# Designing a minibinder for a sigma-70 family factor

The surface covered by this 64-residue minibinder is mostly helical, with some loop, and mixes nonpolar and charged side chains. It belongs to a sigma-70 family RNA polymerase sigma factor from Planctomycetota. All structures and binding effects described here are computed, not measured.

Target sequence: MDEITPDQLAVIVRSAGDGDEAAWRTLVEAFSPRVFALIRAQCRDEELAEEITQSTFCTIATKLADYDEVGRFESWLMRIAMNRLRDEMRRRKRHARPASESTLVGLAGEVDPPDRADDHGLPEGDLRTAIERLPDADREILYLRHVGGLSFKQLAEALETPMGTLLARHHRALKKVREMLEGMQAEAPDAD

Starting binder: KKKKKGSESEDERFERFVRRLFAKNKKEAKKAARKLFKKFIRRVFLGDFDSDYLEELDDDDDDD

In silico complex, binder last:
């Protein structure tokens, strides 16, 4: 219902670049759910995900005045978000103990009312686990596409990769995820 | 020689502004994130995710 058309977005982006606070509020309200979701999917530490999301918008704020809006704002925003995530993940690994089990400790919010998605009963955790087993490039495509909400054209812009290549990788990545999910169900861990 | 006060004030204002907007939006952002993942799970489980795009795909990079 509250859709921002491409023409409306261009006006808002330019106004925010000029320092208009109402335009900035509109951008943050429209995109912070998608940016947070994109980051949170890949970062189990909720507080870190919040920090990375805020950092993304702060970075946008410093660059927006020089940004030339030509219909690529969403791709540009999500690219910055992914870069901030990667930088923080690398920085965290270098400063944390490089122990063999250095893991993000963000389990909060995992417990959802068990709606079982109708008859399937496949929890979000299994999907996330399967996606985490993918190569980084494949995982990035899936999250940007299905959580970040980018079209394949926008993916090509954000990842600087031909659209046909992304379509093929996306298809293979989903096939791998399906195979892993089927394997997890076949192994269905028995609560002992 | 008050540049660090001015520059710190600007960065502090933007950071505070962003924090306040995100704090107001935090519950809705988390709810939206869960909905996005539920939709994604449904698509993977039901096989709907490639009905529009991938049926034409077969390793031919000939798309426009």
């Amino acid at each position: 219902m509250d859709e921002i058309t491409p023409d409306q977005l261009a006006v808002i982006v330019r106004s925010a670049g000029d320092g208009d606070e109402a335009a900035w509020r509109t951008l943050v309200e429209a995109f912070s759910p998608r940016v947070f979701a994109l980051i949170r999917a890949q970062c189990r530490d909720e507080e870190l995900a919040e920090e990375i999301t805020q950092s993304t918008f702060c970075t946008i704020a410093t660059k927006l005045a020089d940004y030339d809006e030509v219909g690529r704002f969403e791709s540009w925003l999500m690219r910055i978000a992914m870069n901030r995530l990667r930088d923080e993940m690398r920085r965290r690994k270098r400063h944390a103990r490089p122990a063999s089990e250095s893991t993000l400790v963000g389990l909060a919010g995992e417990v959802d009312p068990p709606d079982r998605a109708d008859d399937h009963g496949l929890p979000e955790g299994d999907l996330r686990t399967a996606i985490e087993r993918l190569p980084d490039a494949d995982r990035e495509i899936l999250y940007l596409r299905h959580v970040g909400g980018l079209s394949f054209k926008q993916l090509a812009e954000a990842l600087e990769t031909p659209m046909g290549t992304l379509l093929a990788r996306h298809h293979r990545a989903l096939k791998k995820v399906r195979e892993m999910l089927e394997g997890m169900q076949a192994e269905a861990p028995d609560a002992d | 020689k008050k540049k660090k006060k001015g520059s710190e004030s600007e960065d502090e204002r933007f950071e505070r502004f962003v924090r306040r907007l995100f704090a107001k939006n935090k519950k809705e952002a988390k709810k939206a994130a869960r909905k996005l993942f539920k939709k994604f799970i449904r698509r993977v489980f039901l096989g709907d995710f490639d009905s529009d795009y991938l049926e034409e795909l077969d390793d031919d990079d000939d798309d426009d």

Each design makes replacements in the parent sequence, the best binder so far, and is compared with it.

## Design 1

What do p.Ile41Leu/p.Phe49Val/p.Asp63Ser do to the starting binder? They are predicted to boost binding and are carried forward. The start has no reliable placement on the target. Now Leu41, in the binder's first helix, rests against target Glu124 and Leu127, while Val49, in its second, grazes target His170. The binder's loop residue Ser63 makes no lasting contact. No single replacement can take the credit.

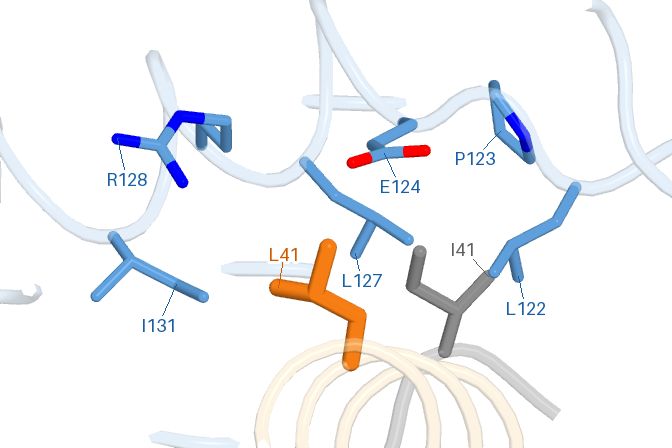
p.Ile41Leu near target Glu124, Leu127 and Arg128, with the old side chain gray, the new one orange and target residues blue. Here and below, any dashes link polar atoms that lie close in one sampled model; the discussion ignores those that don't recur across predictions.

## Design 2

How does p.Leu41Tyr fare? It is predicted to bind worse, so leucine stays. Binder Leu41 meets target Glu124 and Leu127, but with tyrosine the complex cannot be modelled with confidence. The bulky ring may not fit there.

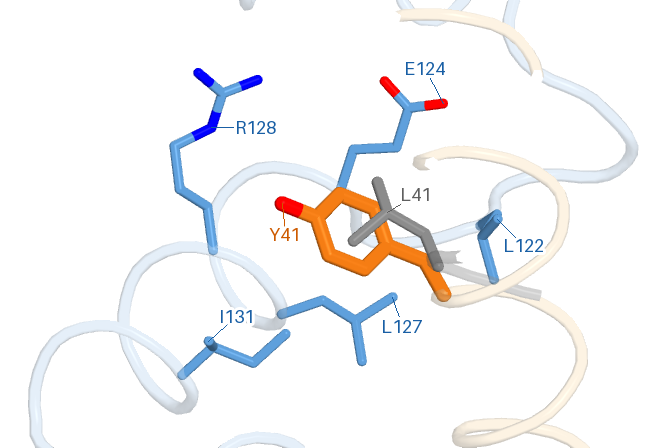
p.Leu41Tyr near target Glu124 and Leu127.

## Design 3

What comes of p.Ala29Thr, in the first helix? It brings a predicted gain and joins the parent sequence. Binder Ala29 touches target Ser32 and Pro33; threonine touches Ser32 and Phe36 and hydrogen-bonds to Ser32. Offering both a hydroxyl and a methyl probably suits this partly polar spot.

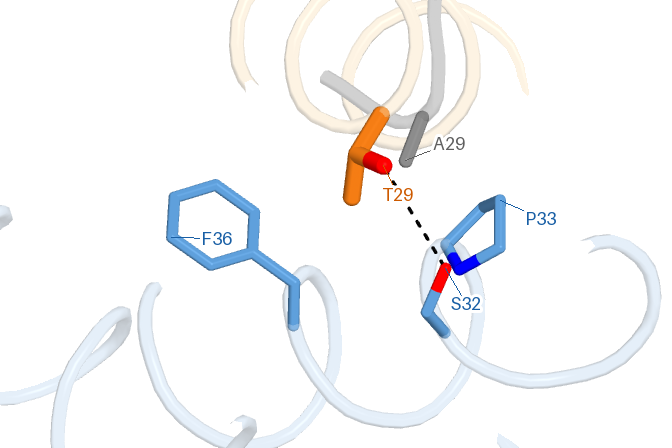
p.Ala29Thr beside target Ser32, Pro33 and Phe36.

## Design 4

What about p.Lys3Glu/p.Phe37Leu/p.Val44Ala? Predicted affinity is lower, and none is kept. Binder Phe37 reaches target Ala41, Arg128 and Tyr143, whereas leucine reaches only Ala41. Binder position 44 trades target Leu174 for Leu127, and loop position 3 has no steady partner either way. Binder Phe45 also loses target Leu127. Thinner packing may be responsible, but the replacements are not tested separately.

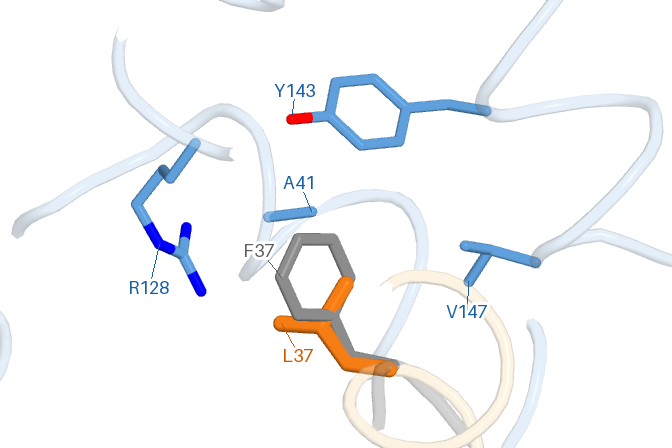
p.Phe37Leu near target Ala41, Arg128 and Tyr143.

## Design 5

How do three aromatics, p.Leu21Trp/p.Lys38Trp/p.Arg42Tyr, affect the first helix? The design is far less likely to bind, by the model, and is dropped. Binder position 21 shifts from target Arg25 and Val28 to Val28, Glu29 and Ser32. Binder Trp38 gives up lysine's salt bridge to target Asp119 and joins position 42 against target Leu122. Binder Val18, Ala33 and Phe37 each lose a contact, suggesting that the rings together unsettle the helix's fit.

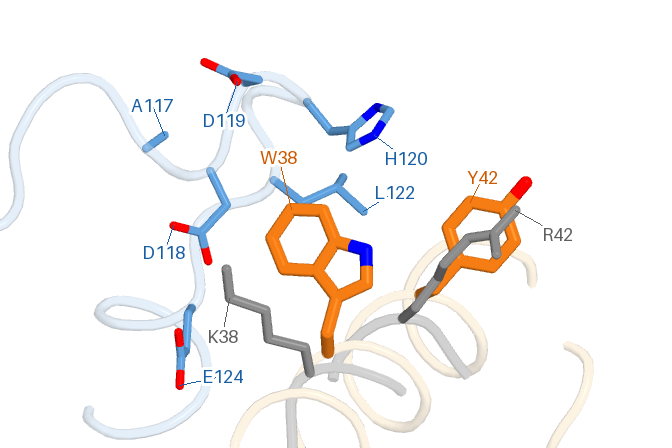
p.Lys38Trp/p.Arg42Tyr near target Asp119, Leu122 and Glu124.

## Design 6

Does p.Asp11Glu matter? Predicted binding is essentially unchanged, and the parent sequence stands. Either acid, early in the binder's first helix, touches target Thr62. An added contact between binder Val44 and target Val177 brings no evident benefit.

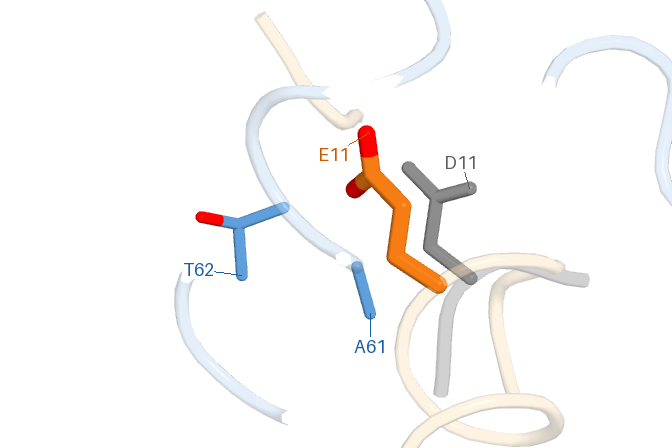
p.Asp11Glu beside target Ala61 and Thr62.

## Design 7

What follows from p.Ala32Lys? It is predicted to bind better and becomes the parent sequence. The contacts do not explain why: both binder side chains lie against target Pro33, and binder Lys38 actually loses its salt bridge to target Asp119.

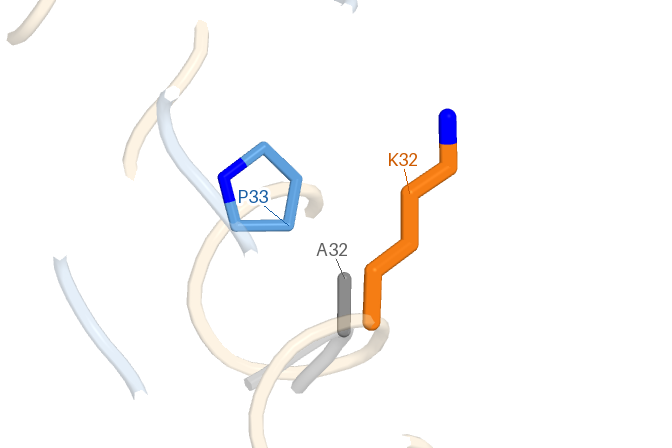
p.Ala32Lys beside target Pro33.

## Design 8

Is p.Lys38Arg any different? Predicted affinity stays about level, so lysine remains. Binder Lys38 only brushes target Asp118 and Glu124, while arginine forms a salt bridge with Glu124. That pairing may add little because water competes for both charges.

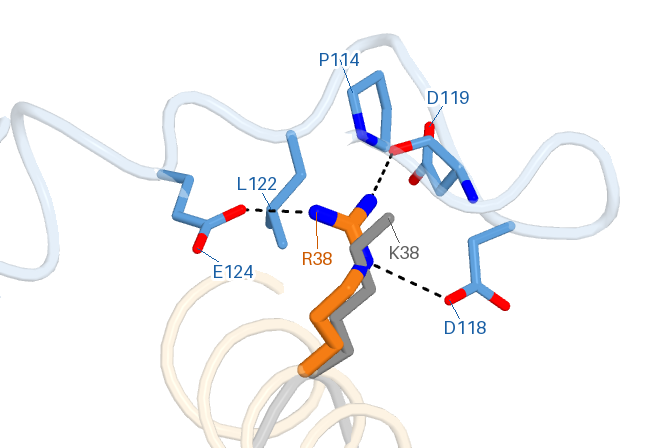
p.Lys38Arg near target Asp118 and Glu124.

## Design 9

What is the effect of p.Leu36Ala? It is predicted to diminish binding and is set aside. Binder Leu36 covers target Pro33 and Arg34, which alanine seems too short to reach. The salt bridge from binder Lys38 to target Asp119 returns but does not compensate.

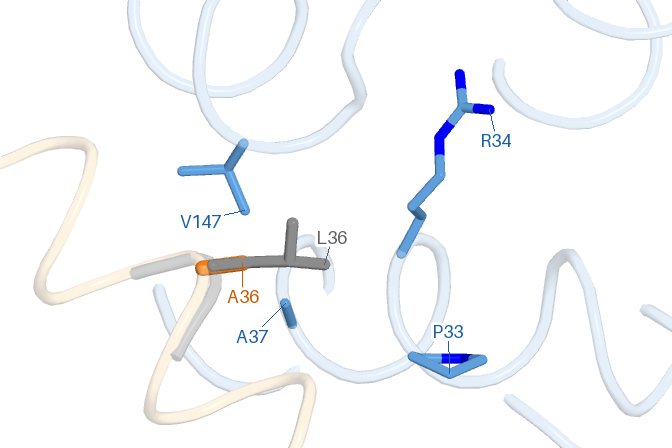
p.Leu36Ala near target Pro33 and Arg34.

## Design 10

And p.Leu41Asn? This is a predicted loss, so leucine is retained. Binder Asn41 still touches target Glu124 and Leu127 but misses Arg128, which leucine reaches in the parent sequence. Binder Phe37 and Val44 lose target Arg128 and Leu174, respectively, although binder Phe40 gains target Leu127. With the tyrosine result, this suggests that the site prefers a medium-sized, nonpolar side chain.

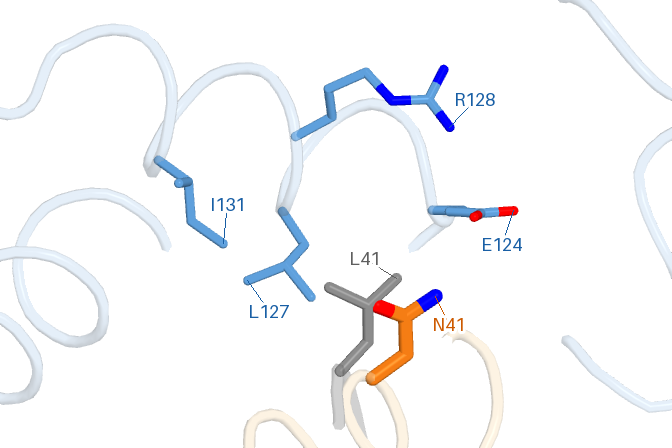
p.Leu41Asn near target Glu124, Leu127 and Arg128.

## Design 11

Where do p.Phe14Thr/p.Phe22Leu/p.Lys32Arg lead? The design is more likely to bind, by the model, and all three carry forward. Binder position 14 keeps target Trp24. Binder Leu22 retains target Val28, Gln54 and Phe57 but sheds Ser32 and Thr53. Binder Arg32 stays on target Pro33 and adds a hydrogen bond to the backbone of target Glu29. That bond may help, though its share cannot be isolated.

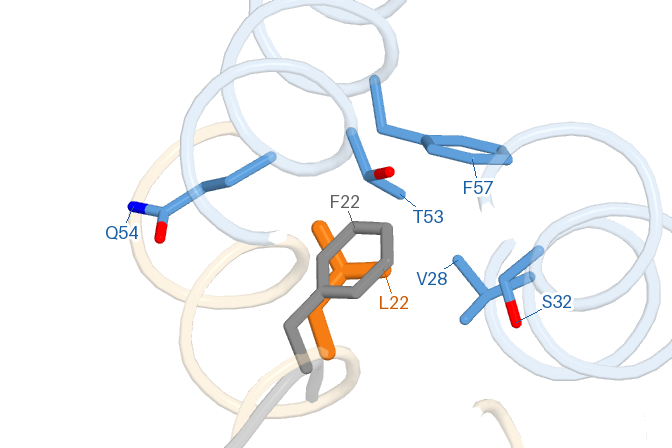
p.Phe22Leu among target Val28, Ser32, Thr53, Gln54 and Phe57.

## Design 12

What does p.Lys26Arg change? Predicted binding holds roughly steady, and the parent sequence keeps lysine. Both binder side chains lie against target Glu50 and form a salt bridge with it, so either positive group appears to serve.

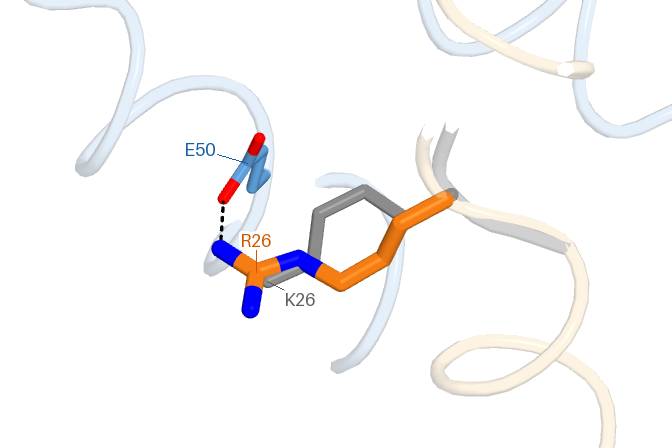
p.Lys26Arg beside target Glu50.

## Design 13

How does the binder respond to p.Lys30Arg/p.Ala33Ile/p.Val49Leu? The predicted loss is large, and all are discarded. In the parent sequence, Lys30 bridges target Glu46 and Glu50, Ala33 nestles against target Pro33, Phe36 and Ala37, and Val49 meets target His146, His170 and Leu174. Afterward, no dependable arrangement emerges. Every replacement adds bulk, so crowding is plausible, but its source is unresolved.

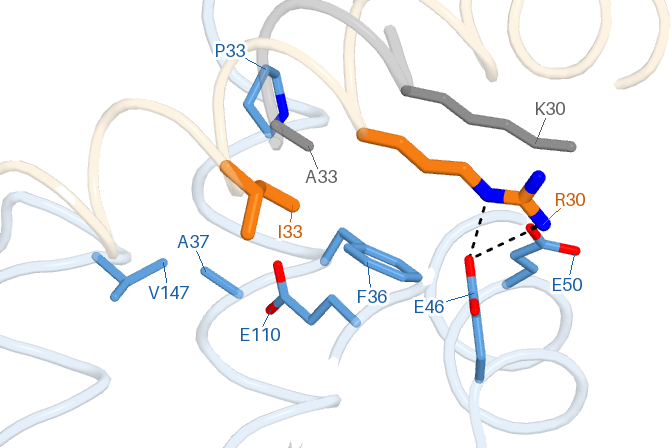
p.Lys30Arg/p.Ala33Ile near target Pro33, Phe36, Ala37, Glu46 and Glu50.

## Design 14

What happens with p.Phe37Glu? Predicted affinity is much the same, and phenylalanine stays. The binder's ring contacts target Ala41 and Arg128; glutamate instead touches target Ala37 and Tyr143 and forms a salt bridge with Arg128. Binder Arg34 also comes near the like-charged target Arg40. Charge pairing may substitute for ring packing, so an aromatic seems optional here.

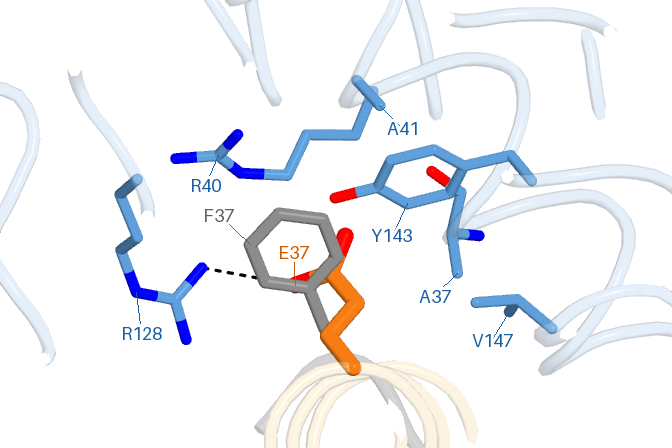
p.Phe37Glu near target Ala37, Ala41, Arg128 and Tyr143.

## Design 15

What of p.Phe40Leu? It is predicted to bind far worse and is not adopted. Binder Phe40 sits among target Ile131, Leu142, Tyr143, His146 and Val147, while leucine holds only Tyr143 and His146. Binder Val44 and Phe45 also lose target Leu174 and Pro123, respectively. The ring probably fills a largely hydrophobic pocket and steadies its neighbors.

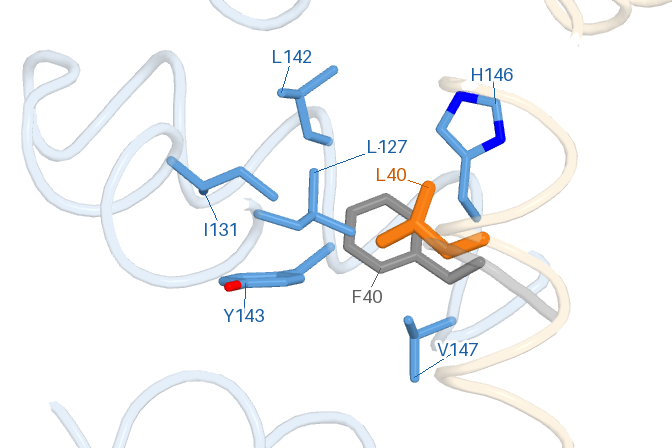
p.Phe40Leu among target Ile131, Leu142, Tyr143, His146 and Val147.

## Design 16

How does p.Leu36Ile compare? Predicted binding hardly moves, so leucine remains. Both binder residues cover target Pro33, Arg34 and Ala37, and isoleucine adds Val147. Given the alanine result, nonpolar reach seems to matter more than the branching pattern.

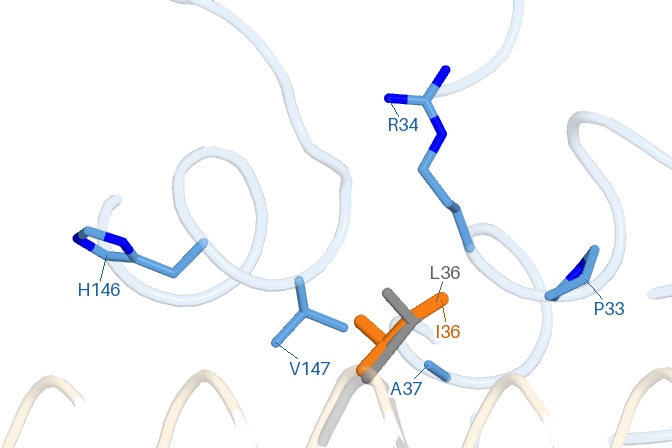
p.Leu36Ile near target Pro33, Arg34, Ala37 and Val147.

## What the target wants

Design 11 is the best overall, with a confidently modelled interface and far better predicted binding than the start.

Final binder: KKKKKGSESEDERTERFVRRLLAKNKKETKKRARKLFKKFLRRVFLGDVDSDYLEELDDDDDSD

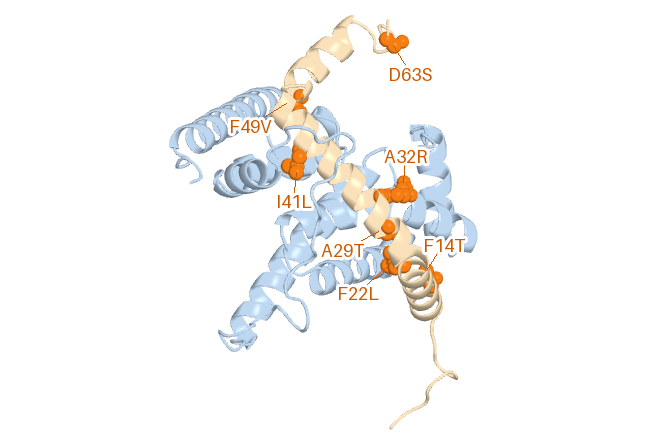
The final complex, with the target pale blue, the binder pale orange and side chains that differ from the start as orange spheres.

The predictions favor a long binder helix anchored by Phe40 in the pocket around target Ile131, Leu142 and Tyr143. They also favor leucine at binder position 41 against target Leu127, leucine or isoleucine at 36 over target Pro33, and threonine at 29 to hydrogen-bond with target Ser32. At binder position 32, lysine is preferred to alanine, and the best design carries arginine.

The modelled interface extends through binder Val18, Leu21 and Leu22 around target Trp24, Val28 and Phe57, and binder Val44, Phe45 and Val49 around target Leu127 and Leu174. Binder Lys26 and Lys30 supply positive charge to the acidic patch at target Glu46 and Glu50. Binder positions 11, 26, 37 and 38 each tolerate an alternative, but a new salt bridge does not guarantee a predicted gain.

The predictions argue against shrinking binder Phe40 or Leu36 and against tyrosine or asparagine at 41. They also disfavor adding bulk jointly at binder positions 21, 38 and 42, or at 30, 33 and 49.